Student: The target is a Campylobacter protein-tyrosine-phosphatase: MKILFVCHGNICRSTMAQSVMQNLSEKAGLAGRLSIDSRATHEDEIGEPPYYETVRVLKQNGVPVTPHKATLITQKDFDSSDLILIMDDENLRTLKRKFGAEAKFDEKVKFLLEFSDAPSGKIIADPYYTRDFERCYEDVSSSCAGLLERLKQIL
The starting minibinder is: SREEEFRRSARELIRSKKRYLESREEDLEAIIAGRGGNAEENIRAYRAMIVGIQRRIEELEELLQ
All structures and outcomes here are model-based predictions, untested by experiment.

Characterise the binding outcome of the first trial, p.Ser23Pro.

Tutor: Predicted binding is impaired, so the starting design remains the baseline, our best so far. Ser23, in the binder's first helix, hydrogen-bonds to the target's Arg93. Proline cannot make that bond and may also strain the helix.

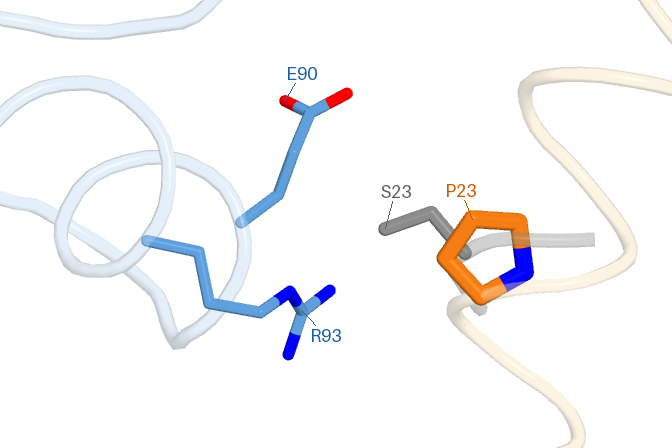
p.Ser23Pro beside Glu90 and Arg93, with the old side chain gray, the new one orange and target residues blue. Each close-up shows one of several predicted models, with close polar atoms joined by dashes; only those that persist from model to model count as bonds in the text.

Student: Does p.Ala48Asn, in the second helix, disrupt association?

Tutor: No, modelled association is essentially unaffected, and Ala48 stays. Both side chains rest against the target's Thr130, and the amide finds no hydrogen-bond partner on the target.

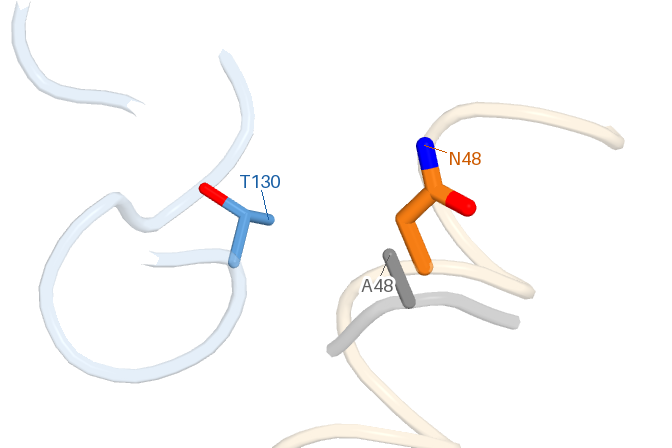
p.Ala48Asn beside the target's Thr130.

Student: Tell me whether p.Tyr20Thr binds better or worse than the baseline.

Tutor: Neither; predicted binding is about equal, so Tyr20 stays. This first-helix tyrosine lies against the target's His8, Glu90 and Tyr129 and hydrogen-bonds to Asp126. Threonine keeps none of this, although a new salt bridge from binder Arg24 to Glu90 may compensate.

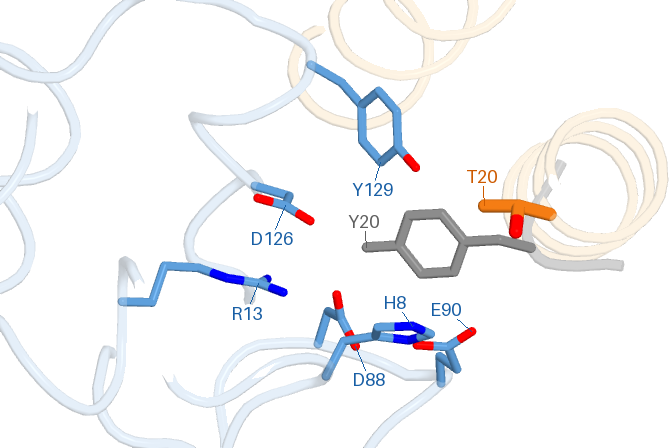
p.Tyr20Thr with the target's His8, Glu90, Asp126 and Tyr129.

Student: How does p.Ser23Trp with p.Arg24Glu affect recognition?

Tutor: Recognition suffers in the model, and both are dropped. Tryptophan covers the target's Glu90 and Arg93 but loses serine's hydrogen bond. Arg24 lay against Glu90, whereas glutamate brings negative charge near both it and the target's Asp88. Repulsion is plausible, but either mutation could be responsible.

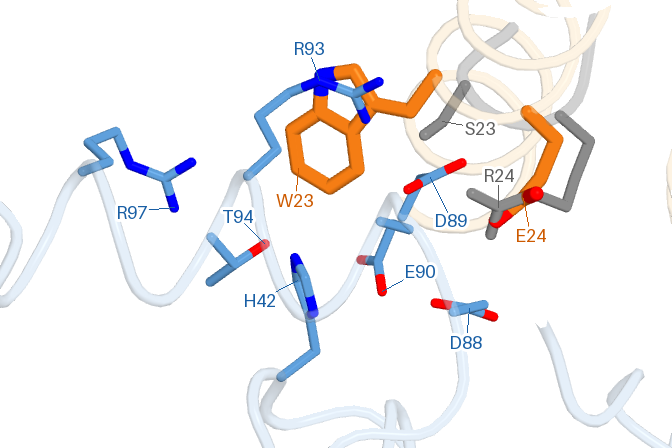
p.Ser23Trp and p.Arg24Glu near the target's Asp88, Glu90 and Arg93.

Student: What does p.Tyr20Ser do to binding?

Tutor: It is predicted to weaken it, so the baseline stands. Serine gives up the tyrosine's contacts and only grazes the target's Glu90. Binder Arg24 again pairs with Glu90, but now sits near the target's positive Arg13 instead of Arg93. The contacts do not clearly explain why threonine fares better.

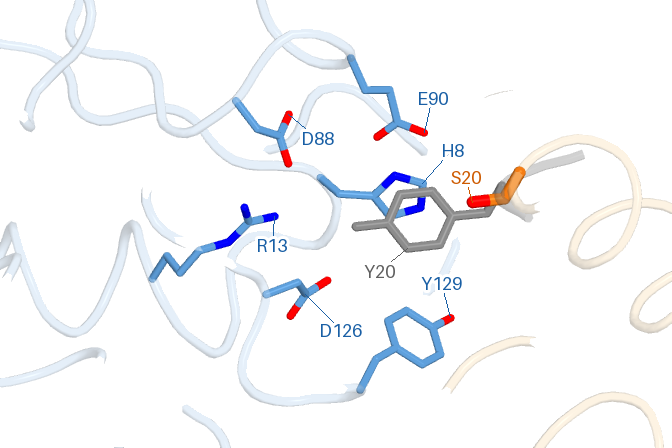
p.Tyr20Ser with the target's His8, Arg13, Glu90, Asp126 and Tyr129.

Student: What would you expect p.Tyr46Phe to do to binding strength?

Tutor: Probably strengthen it, and this becomes the baseline. The second-helix ring loses its hydrogen bond to the target's Asp89 but stays against Ile123, a hydrophobic partner. Elsewhere, binder Leu13 meets the target's Asp44, binder Lys17 forms a salt bridge with it, and binder Met49 reaches the target's Tyr129. Removing the hydroxyl may let the helices settle more favorably.

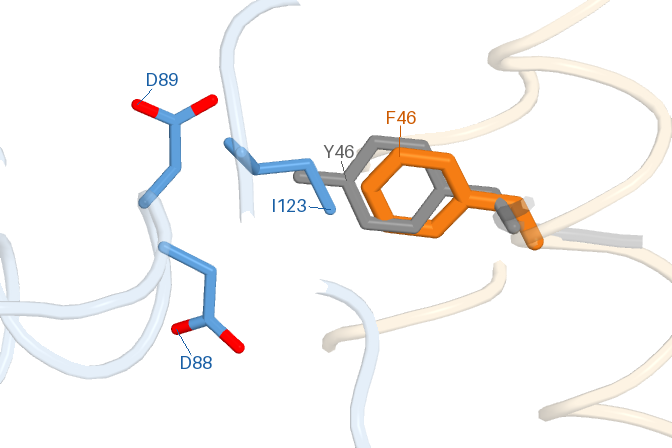
p.Tyr46Phe with the target's Asp89 and Ile123.

Student: Characterise the outcome of p.Asn42Trp with p.Met49Arg, both in the second helix.

Tutor: Predicted binding is severely impaired, with no reliable bound arrangement, so neither is kept. Asn42 only brushed the target's Gly121 and Lys122, while Met49 nestled against Ala125, Asp126 and Tyr129. Tryptophan's bulk or a buried arginine charge could be the cause.

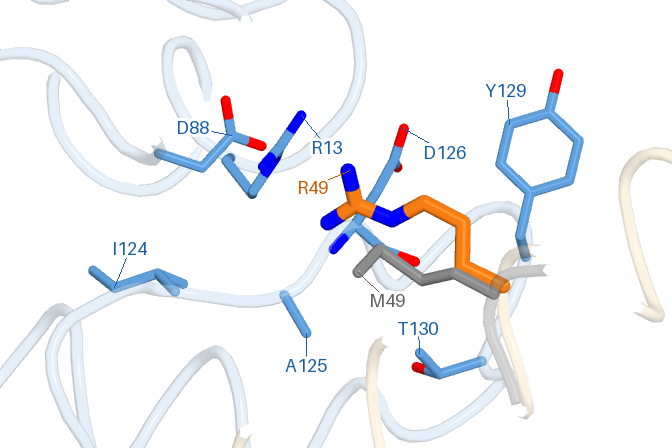
p.Met49Arg laid onto the earlier design's pose, near the target's Ala125, Asp126 and Tyr129.

Student: Does p.Asn38Gly with p.Asn42Asp disrupt association?

Tutor: No, modelled association is promoted, and both join the baseline. Asn38, in the binder's loop, had no lasting contact; glycine skims the target's Ser120 and Gly121. Asp42 now sits against Gly121 and hydrogen-bonds to the target's Lys122 backbone. Loop flexibility or that bond may help, but their shares cannot be separated.

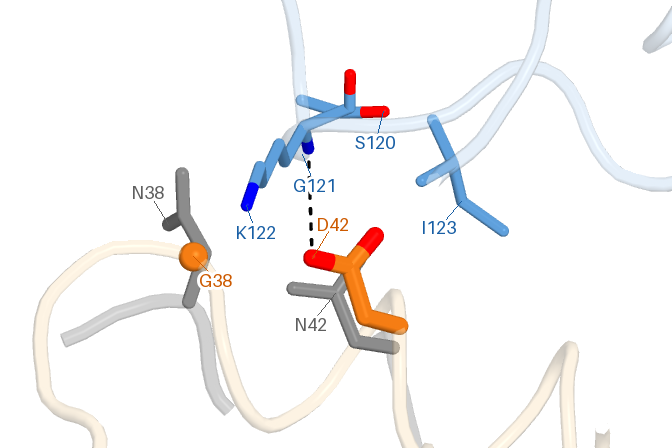
p.Asn38Gly and p.Asn42Asp beside the target's Ser120, Gly121 and Lys122.

Student: Does p.Asp27Asn leave binding better or worse?

Tutor: Much worse, by prediction, so Asp27 stays. This first-helix residue forms a salt bridge with the target's Arg93, despite the like-charged Asp89 nearby. Asparagine hydrogen-bonds to Asp89 but loses the bridge, suggesting that the charge pair is worth more than relieving the repulsion.

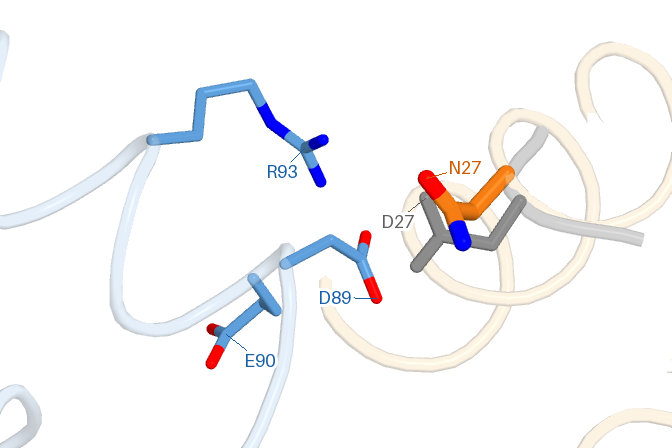
p.Asp27Asn with the target's Asp89 and Arg93.

Student: Help me understand how p.Tyr20Phe with p.Glu41Lys affects recognition.

Tutor: Predicted recognition suffers greatly, and both are dropped. Phenylalanine keeps the target's Glu90 and Tyr129 but loses His8 and the Asp126 hydrogen bond. Second-helix position 41 trades contact with the target's Ser120 for a salt bridge to Asp139, while the first helix lets go of Asp44. Since threonine is tolerated at position 20, the missing Asp126 bond alone is an unlikely explanation.

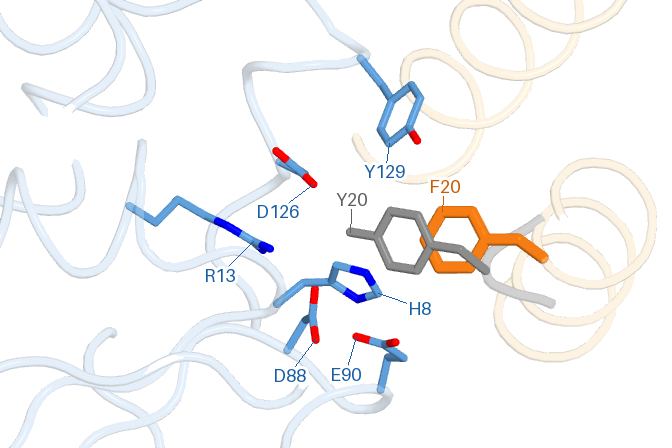
p.Tyr20Phe with the target's His8, Glu90, Asp126 and Tyr129.

Student: What do p.Arg24Glu and p.Asp27Glu together do to binding?

Tutor: They weaken it sharply in the model, so the baseline stands. Arg24 by now has a salt bridge to the target's Asp88, which glutamate turns into repulsion. Glu27 retains the Arg93 bridge but presses against the target's Asp89. Crowded negative charge is a likely cause, though neither mutation is tried alone.

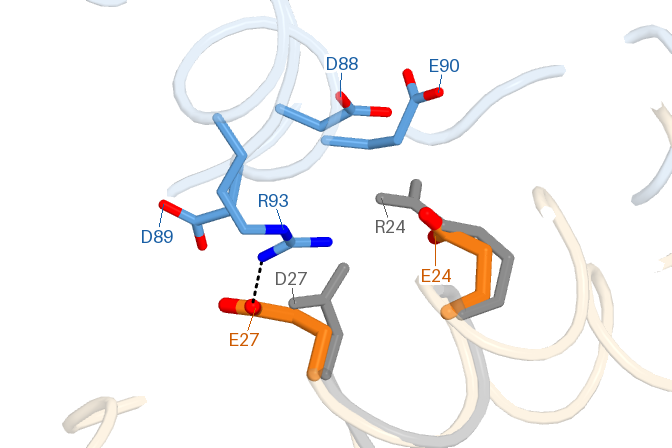
p.Arg24Glu and p.Asp27Glu with the target's Asp88, Asp89 and Arg93.

Student: What would you expect from p.Ile53Phe?

Tutor: Probably far weaker binding, so Ile53 stays. This second-helix isoleucine fits against the target's Tyr129, and with phenylalanine no dependable complex emerges. The larger, rigid ring may not fit.

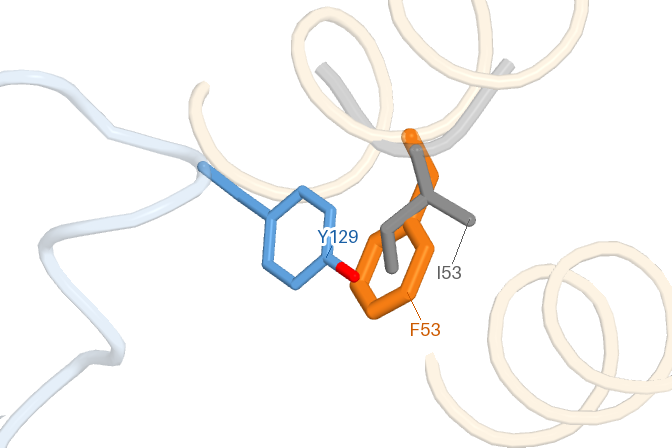
p.Ile53Phe beside the target's Tyr129.

Student: Characterise the outcome of p.Lys17Arg with p.Ser23Asn.

Tutor: Predicted binding is impaired, and neither is kept. First-helix Lys17 links the target's Asp44 and Tyr129; arginine hydrogen-bonds to Tyr128 instead, and binder Leu13 and Ser16 lose Asp44 too. Asn23 loses the bond to the target's Arg93. Even these similar side chains seem not to reproduce the original geometry, though either could account for the decline.

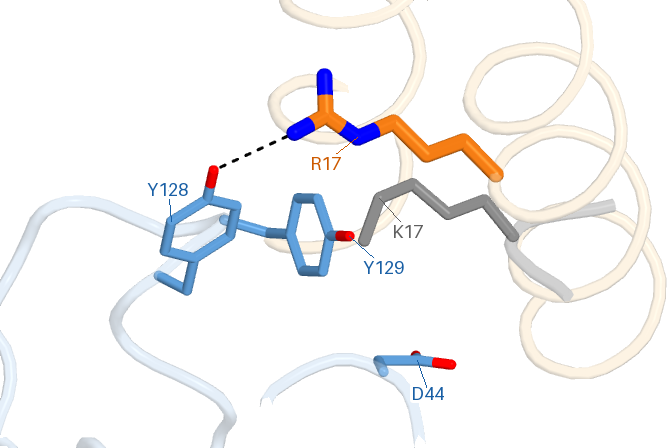
p.Lys17Arg with the target's Asp44, Tyr128 and Tyr129.

Student: Does p.Ala45Asn disrupt association?

Tutor: No, computed association is about the same, and Ala45 stays. This second-helix alanine lightly touches the target's Ala125 and Thr130. Asparagine sits more firmly on Ala125, but its amide gains no polar partner on the target.

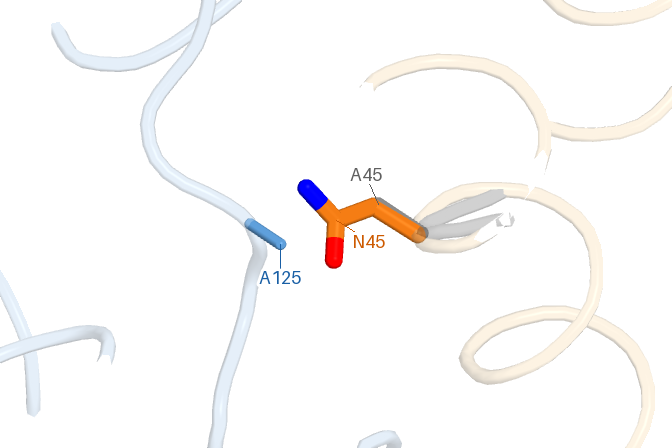
p.Ala45Asn beside the target's Ala125.

Student: Is binding better or worse with p.Lys17Asp and p.Ile53Val?

Tutor: Far worse in the prediction, so both are dropped. Both positions still contact the target's Tyr129, but aspartate cannot form lysine's salt bridge with the target's Asp44, and binder Leu13 and Ser16 again lose that residue. Charge reversal is a plausible cause, although the smaller valine may contribute.

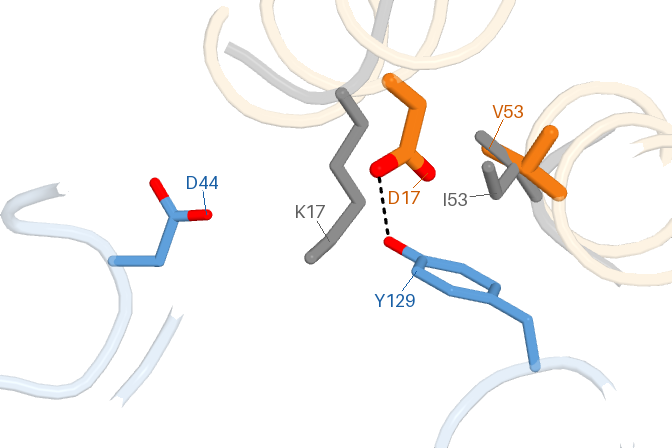
p.Lys17Asp and p.Ile53Val with the target's Asp44 and Tyr129.

Student: How does p.Gly34Ala with p.Arg56His affect recognition?

Tutor: Predicted recognition improves, making this the baseline. First-helix position 34 has no lasting target contact either way, though alanine may steady the helix. In the second helix, Arg56 lay against the target's Tyr129; histidine's ring meets both Tyr128 and Tyr129 and hydrogen-bonds to the latter. That looks favorable, but neither mutation can take sole credit.

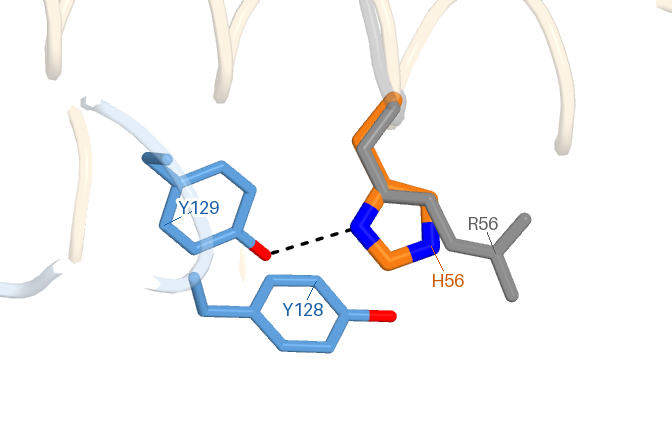
p.Arg56His with the target's Tyr128 and Tyr129.

Student: Which design is best overall?

Tutor: That last one, predicted to bind far better than the start. It carries p.Gly34Ala, p.Asn38Gly, p.Asn42Asp, p.Tyr46Phe and p.Arg56His: SREEEFRRSARELIRSKKRYLESREEDLEAIIAARGGGAEEDIRAFRAMIVGIQRHIEELEELLQ

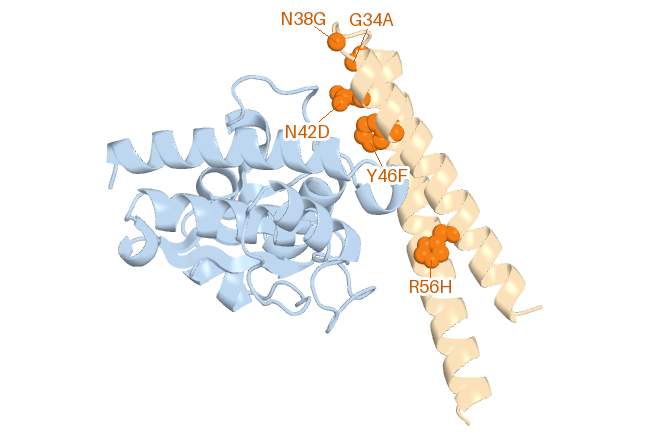
The final complex, with the target pale blue, the binder pale orange and changed side chains as orange spheres.

Student: What does this target want from a binder?

Tutor: On the binder's first helix, the predictions favor Lys17 and its neighbors Leu13 and Ser16 against the target's Asp44, a positive Arg24 facing Asp88 and Glu90, and a small Ser23 and acidic Asp27 holding Arg93. Tyr20 makes broad contact, though threonine is tolerated.

On the second helix, they favor hydrophobic Phe46 against the target's Ile123, with aliphatic Met49 and Ile53 and the polar ring of His56 around Tyr129. Asparagine at binder position 45 or 48 offers no gain.

They argue against neutralising Asp27, proline at 23, serine at 20 and phenylalanine at 53. With less certainty, because the mutations come in pairs, they also disfavor acids at 17 or 24, tryptophan at 42 and arginine at 49.